# Designing a nanobody against a Hyphomicrobiales cupin protein

The target is a cupin domain-containing protein from Hyphomicrobiales, possibly one domain of a longer chain.

Target sequence: MQVPPSPGTPGLEAFSQSAQERSWEPLFPDFGDSSPLLSILRVDAQTGGAVIVLKFPADFHFPKHTHLKSETTFLLAGTHYFEDCDAGKIFRIEEQGYFFLPPHHVHQAWVKAGSLLVAVLEGGAQIDWVEPPPVPGTPVVFPE

The site is mostly loops, with some strand and helix, and mixes hydrophobic and acidic side chains. The binder is a 112-residue nanobody, numbered sequentially rather than by an antibody scheme.

Starting binder: EVQLVESGGGLVQAGGSLRLSCVASGITSIITFVAWYRQPPGNERDWVATIGGSRKYYADSVKGRFTVSRDNAKNTLYLQMNSLEPEDTATYYCWDFRYSIWGQGTLVTVSS

Modelled complex:
């Protein structure tokens, strides 16, 4: 005797998407070809929380900023540095590593060209700048 | 310099409608990745809706009542708000993913 399947969550369905199906947009258009590229994989309909992919054709520096909610980021390729600005500590994240930042945490980041990361931003793919946003033409100086 | 200016807020009775606009200035490209957030009195900003590429996303609390759209010729993002409820009272902000900037906000007050 077969048990009937339970109903799924209304309005939420399982899906998949290959890497070839991703669409990419520049995160900072003024940077031209050196801009990080953003792909939004999923948005939570209750919270706006987003799963995003970023890829980095060039070295990039994110000045000090916060997010409304937490960030969890997995590094799929390359090298990522971030500074915990509350503690004054710099972390180096290599391929297969991850990091977590709590809501409203002030941090900055430096990312090597060729890096690929997946981030879960629970408040959506947004940034609150504490320092001026990045401008093109400034060389990226890594903390090491 | 790129700026986002929201407008169209105001006082409205429950069940009413408002259309918010977010006009981008100082840019030479089409608005393609933008979101609406709202900040209810005494609370943090909450996500409302996103338009990114060809896709539109809505918070469950507004789905079916709110519609995002854009007019590329005017560099303008719209939020059509129908069947407004007192819980929709907030300052509404637009946010542009590409330039990572916020607008200054427009206040919507929904009276019961």
């Amino acid at each position: 005797m077969q048990v009937p399947p339970s109903p799924g969550t209304p309005g939420l369905e399982a899906f998949s998407q290959s890497a070839q199906e991703r669409s990419w947009e520049p995160l900072f258009p003024d940077f031209g070809d050196s801009s990080p590229l953003l792909s939004i994989l999923r948005v939570d309909a209750q919270t706006g929380g987003a799963v995003i992919v970023l890829k980095f054709p060039a070295d990039f520096h994110f000045p000090k900023h916060t997010h409304l909610k937490s960030e969890t980021t997995f590094l799929l390729a390359g090298t990522h540095y971030f500074e915990d600005c509350d503690a004054g500590k710099i972390f180096r994240i290599e391929e297969q590593g991850y990091f977590f930042l709590p809501p409203h945490h002030v941090h900055q980041a430096w990312v090597k060209a060729g890096s690929l990361l997946v981030a879960v931003l629970e408040g959506g793919a947004q940034i609150d700048w504490v320092e001026p946003p990045p401008v093109p033409g400034t060389p990226v100086v890594f903390p090491e | 310099e790129v700026q986002l200016v929201e407008s169209g807020g105001g006082l409205v009775q429950a069940g009413g409608s408002l259309r918010l606009s977010c006009v981008a200035s100082g840019i030479t490209s089409i608005i393609t990745f933008v979101a609406w957030y709202r900040q209810p009195p005494g609370n943090e900003r909450d996500w409302v809706a996103t338009i990114g590429g060809s896709r539109k996303y809505y918070a469950d609390s507004v789905k079916g009542r709110f519609t995002v759209s854009r007019d590329n010729a005017k560099n303008t993002l719209y939020l059509q708000m129908n069947s407004l409820e007192p819980e929709d009272t907030a300052t509404y902000y637009c946010w542009d993913f590409r330039y990572s900037i916020w607008g200054q906000g427009t206040l919507v007050t929904v009276s019961s």

Initially, binder W47, Y57 and D60 lie along the target's 43–48 stretch, while binder W95, F97, S100 and W102 cover its 125–129 loop. All structures and effects on binding here are a model's predictions, and none has been measured. Each round mutates the template, the best binder so far.

## Round 1: F33→W and S100→D

F33→W with S100→D is predicted to reduce affinity compared with the template, which stays. In the template, CDR1's F33 rests on target E25, L38 and I40, and CDR3's S100 on target W129. The variant has no reliable pose, so crowding by tryptophan or repulsion between aspartate and target D128 is conjecture.

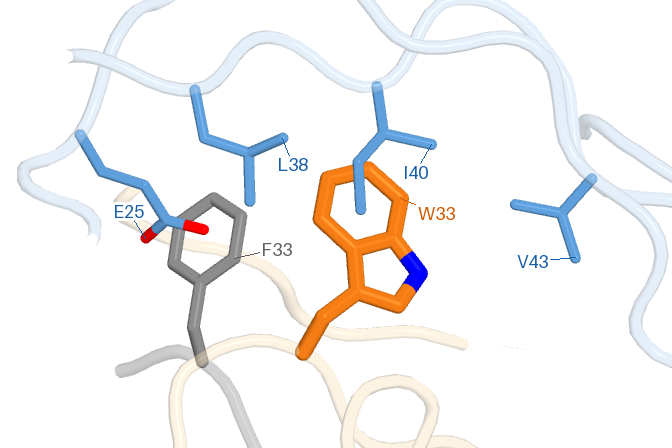
F33→W near target E25, L38 and I40, with the old side chain gray, the new one orange and target residues blue. Dashes in these pictures mark polar contacts in a single prediction; only those that persist from model to model count as bonds in the text.

## Round 2: F33→Y and A59→R

F33→Y with A59→R makes a roughly equivalent predicted binder, and neither is kept. Tyrosine still meets target E25 and I40 but loses L38. In CDR2, A59 only grazes target A45, and arginine merely brushes A45 and Q46, so neither new polar group appears to find a partner.

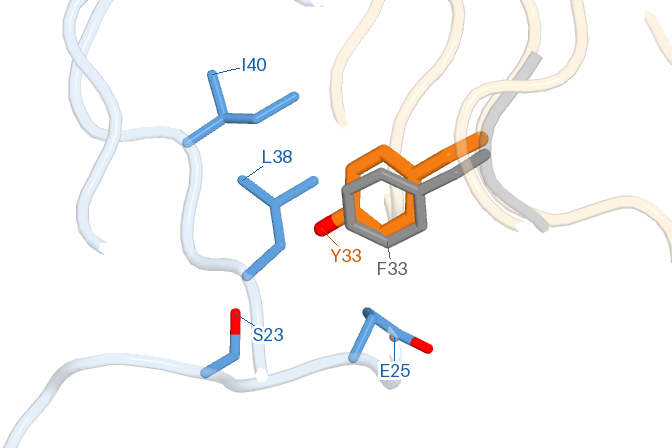
F33→Y beside target E25, L38 and I40.

## Round 3: I31→L and T32→Y

With I31→L and T32→Y in CDR1, the modelled hold tightens greatly, and this becomes the template. Position 31 has no lasting contact either way. Threonine barely reaches target E25, whereas tyrosine hydrogen-bonds to it and lies against P26 and P29, as suits an aromatic ring with a polar tip. That points to Y32, though the pair is not separated.

Binder S54 also gains hydrogen bonds to target E25, and binder F33 trades target I40 for L27. Binder Y37 loses target G123 and Q126.

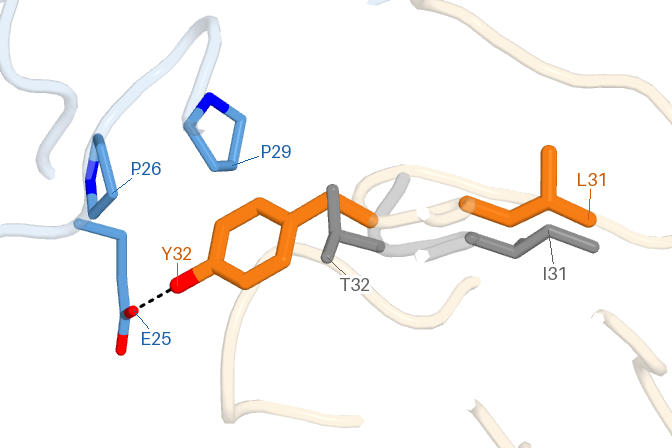
T32→Y and I31→L near target E25, P26 and P29, with the old binder laid onto the new pose.

## Round 4: Y57→I and R98→W

Y57→I with R98→W is predicted to reduce affinity sharply, leaving no dependable pose. In the unchanged template, CDR2's Y57 covers target I40 and V43. CDR3's R98 forms a salt bridge with target D30, rests on F28 and hydrogen-bonds to W129 and P134. Tryptophan cannot replace that charge, a plausible cost alongside the lost ring at 57.

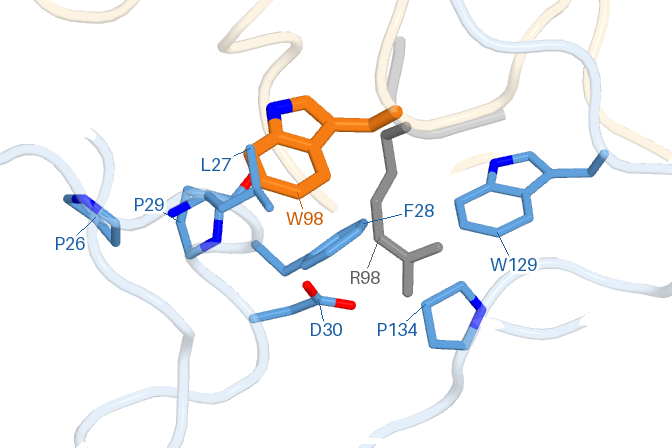
R98→W laid onto the earlier pose, near target F28, D30, W129 and P134.

## Round 5: G53→M and Y57→M

G53→M with Y57→M makes a much poorer predicted binder that the model cannot place with confidence. CDR2's G53 only skims target E25, but its flexibility may matter to the loop. Methionine at 57 also replaces a flat cover for target I40 and V43 with a mobile chain.

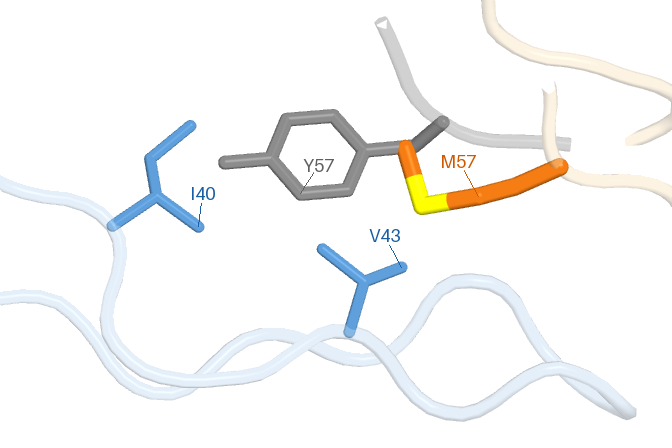
Y57→M beside target I40 and V43.

## Round 6: G52→K and W95→Y

With G52→K and W95→Y, the predicted hold loosens. Lysine reaches target I40 from CDR2, where glycine makes no steady contact. Tyrosine keeps tryptophan's contact with target Q126 but exchanges packing on I127 for a hydrogen bond to its backbone. The pose shifts and binder Y32 leaves target P26 and P29, which may outweigh the new contacts.

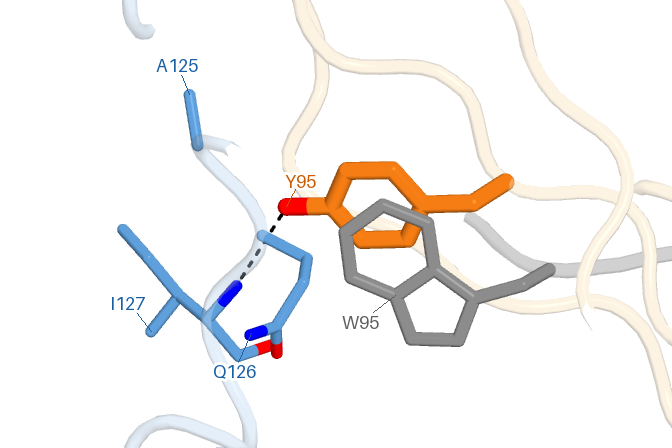
W95→Y beside target A125, Q126 and I127.

## Round 7: G53→K and S54→N

G53→K with S54→N is predicted to reduce affinity. Lysine, like glycine, hardly touches target E25, despite its opposite charge. Asparagine loses serine's hydrogen bonds to E25, and binder Y32 lets go of E25 and P26. A new hydrogen bond from binder W102 to target D128 apparently cannot compensate.

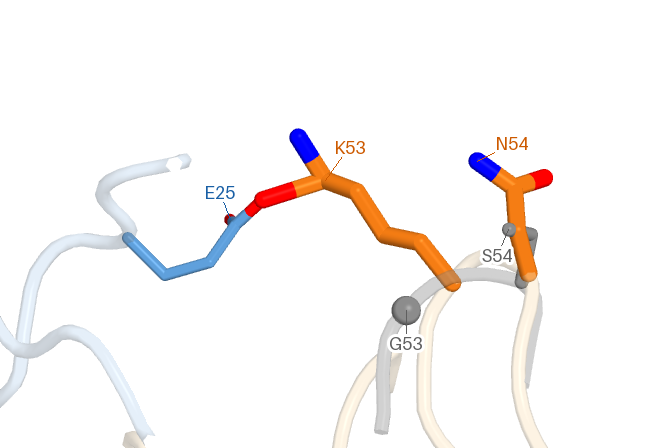
S54→N and G53→K near target E25, with the old binder laid onto the new pose.

## Round 8: S54→N and S100→T

S54→N with S100→T makes a far poorer predicted binder, with no trustworthy pose. The template's S54 bonds to target E25, while S100 nestles against target I127, D128 and W129 and hydrogen-bonds to the W129 backbone. Even threonine's extra methyl may fit badly there, though N54 could share the blame.

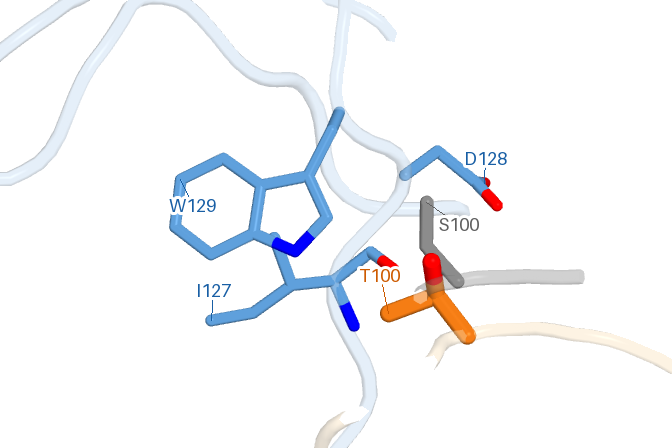
S100→T against target I127, D128 and W129.

## Round 9: Y32→M and S54→K

With Y32→M and S54→K, the modelled hold loosens greatly and the pose is uncertain. Both original residues hydrogen-bond to target E25, and Y32 also covers its neighboring prolines. Methionine has neither ring nor hydroxyl, and lysine's charge seems no substitute for those arrangements.

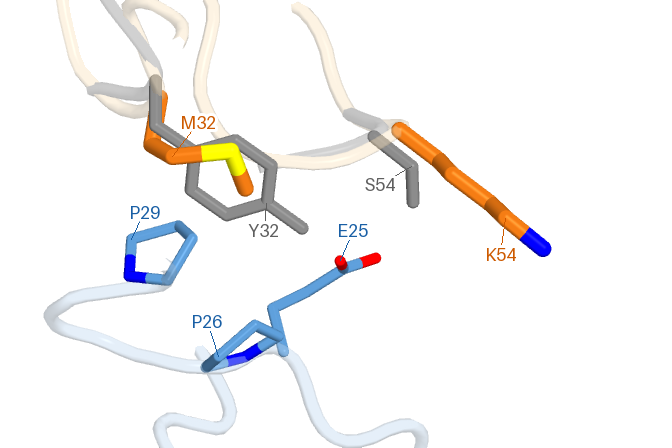
Y32→M and S54→K laid onto the earlier pose, near target E25, P26 and P29.

## Round 10: S54→H and S100→Y

S54→H with S100→Y is predicted to reduce affinity severely. Rings replace the small serines that bond to target E25 and W129. Crowding is a reasonable inference, but no credible pose emerges to confirm it.

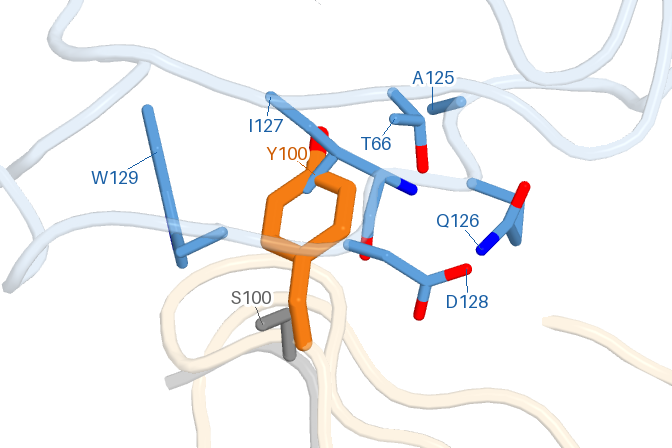
S100→Y laid onto the earlier pose, near target I127, D128 and W129.

## Round 11: I30→G and Y57→F

I30→G with Y57→F makes a poorer predicted binder than the template. Position 30 has no steady target contact before or after, though glycine may make CDR1 more flexible. Phenylalanine keeps tyrosine's contact with target V43 but loses I40. Binder R55 moves its hydrogen bond from target S23 to the I40 backbone.

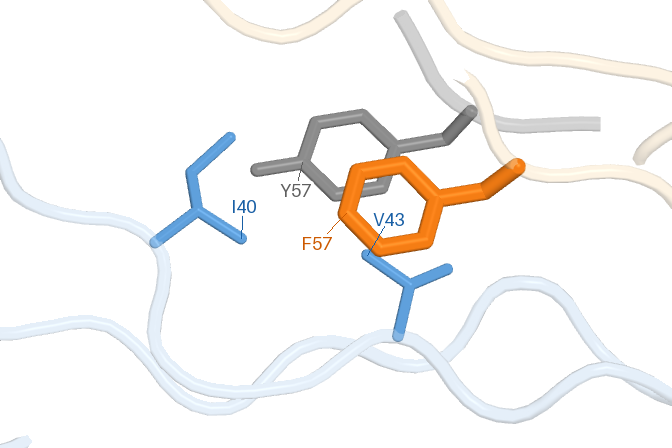
Y57→F beside target I40 and V43.

## Round 12: F97→L and S100→R

With F97→L and S100→R, the predicted hold loosens markedly, and no convincing pose remains. CDR3's F97 spans target L27, F28, A125 and I127, a hydrophobic patch that leucine may underfill. Arginine may be too long for serine's place against target 127–129.

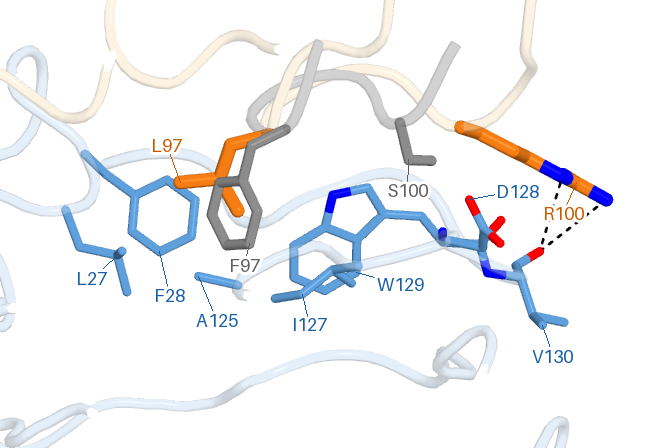
F97→L and S100→R near target L27, F28, I127, D128 and W129.

## Round 13: Y32→T and Y57→F

Y32→T with Y57→F is predicted to reduce affinity. Threonine gives up tyrosine's contacts with target E25, P26 and P29, binder S54 loses E25, and F57 again reaches V43 but not I40. Reversing this part of round 3 supports the idea that Y32 helps position S54.

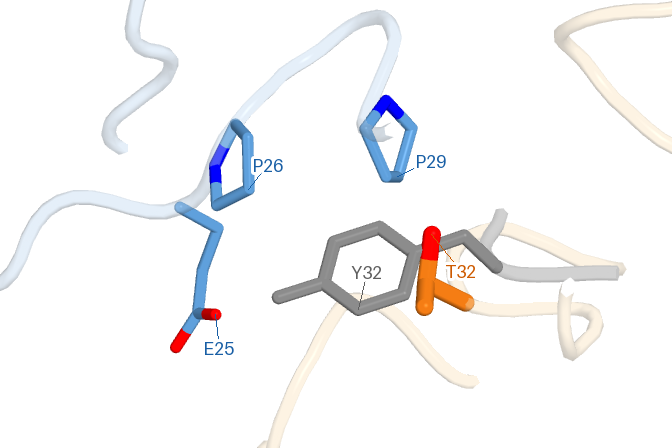
Y32→T near target E25, P26 and P29.

## Round 14: Y32→F and S100→P

Y32→F with S100→P makes a much poorer predicted binder. Without the hydroxyl, F32 retains only target P29, and binder S54 also releases E25. Proline touches target W129 and P133 but loses serine's packing on I127 and D128 and its hydrogen bond to W129. Hydrophobic contact seems a poor exchange for these polar bonds.

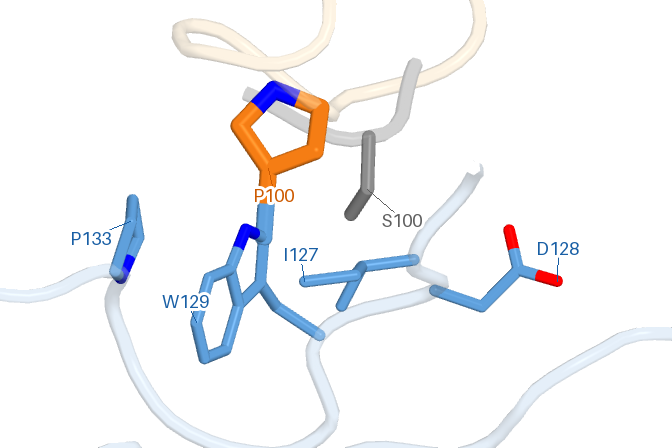
S100→P near target I127, D128, W129 and P133.

## Round 15: Y57→T and S100→R

With Y57→T and S100→R, the modelled hold loosens drastically and the binder cannot be placed reliably. Threonine probably covers less of target I40 and V43 than tyrosine does. Arginine could in principle pair with target D128, but may not fit where serine sits.

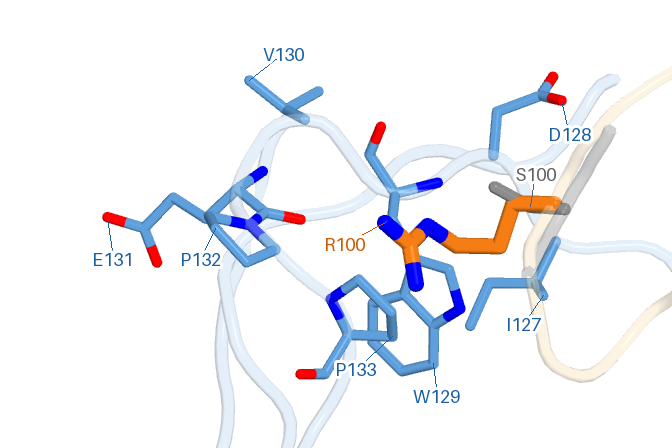
S100→R laid onto the earlier pose, near target I127, D128 and W129.

## Round 16: G52→F and Y57→F

G52→F with Y57→F is predicted to enhance affinity, and both join the template. Where glycine makes no lasting contact, F52 lies on target E25, L38 and I40, the surface binder F33 covers in the starting design. F57 keeps tyrosine's contacts with target I40 and V43. Binder Y32 adds a hydrogen bond to the target P26 backbone, while binder R55 loses target S23.

Since Y57→F also appears in two weaker variants, filling the hydrophobic patch with F52 is the likelier cause, although it is never tested alone.

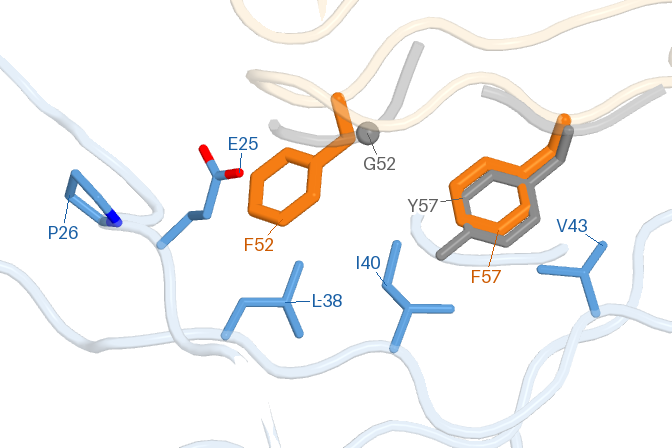
G52→F and Y57→F against target E25, L38, I40 and V43.

## Round 17: W95→S and S100→D

W95→S with S100→D makes a far poorer predicted binder than the new template. Serine scarcely reaches target Q126, abandoning tryptophan's packing on Q126 and I127. Aspartate hydrogen-bonds to Q126 but loses W129 and sits near the like-charged target D128, probably an unfavorable pairing. Binder Y32 also detaches from target E25 and P26.

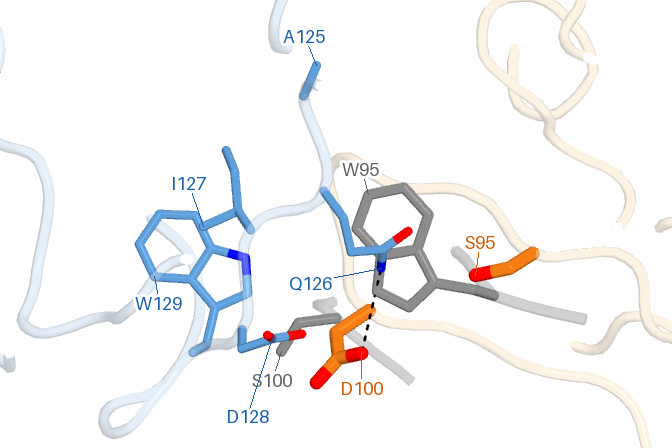
S100→D and W95→S near target Q126, I127, D128 and W129.

## What the target wants

The best design comes from round 16 and carries I31→L, T32→Y, G52→F and Y57→F. It is predicted to bind far better than the start, with moderate confidence in its interface.

Final binder: EVQLVESGGGLVQAGGSLRLSCVASGITSILYFVAWYRQPPGNERDWVATIFGSRKFYADSVKGRFTVSRDNAKNTLYLQMNSLEPEDTATYYCWDFRYSIWGQGTLVTVSS

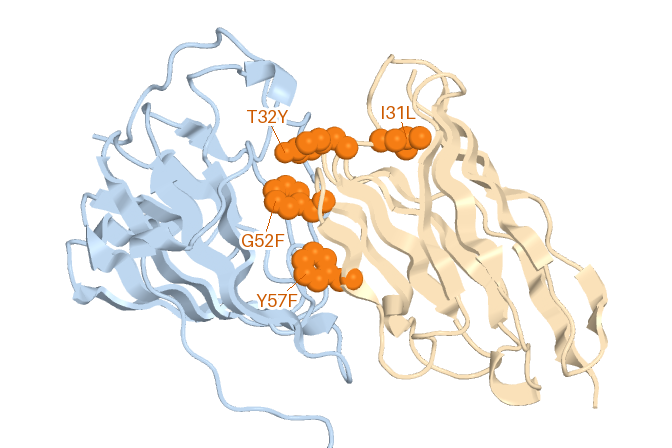
The final complex, with the target pale blue, the binder pale orange and side chains that differ from the start as orange spheres.

The predictions favor hydroxyl-bearing binder residues around target E25: Y32, which also covers the target's prolines, and a small S54. They favor aromatic rings at binder 52 and 57 over target L38, I40 and V43, and F33, W95 and F97 across the patch around target L27 and I127. Binder R98 supplies a positive charge for target D30, and S100 fits closely against target 127–129. Binder W47, D60 and W102 contact the flanks but are untested.

The predictions argue against removing Y32's hydroxyl, enlarging G53, S54 or S100, dropping the ring at 57, shrinking W95 or F97, losing R98's charge, or placing an acid beside target D128. Because every mutation comes in a pair, each of these position-specific preferences remains an inference.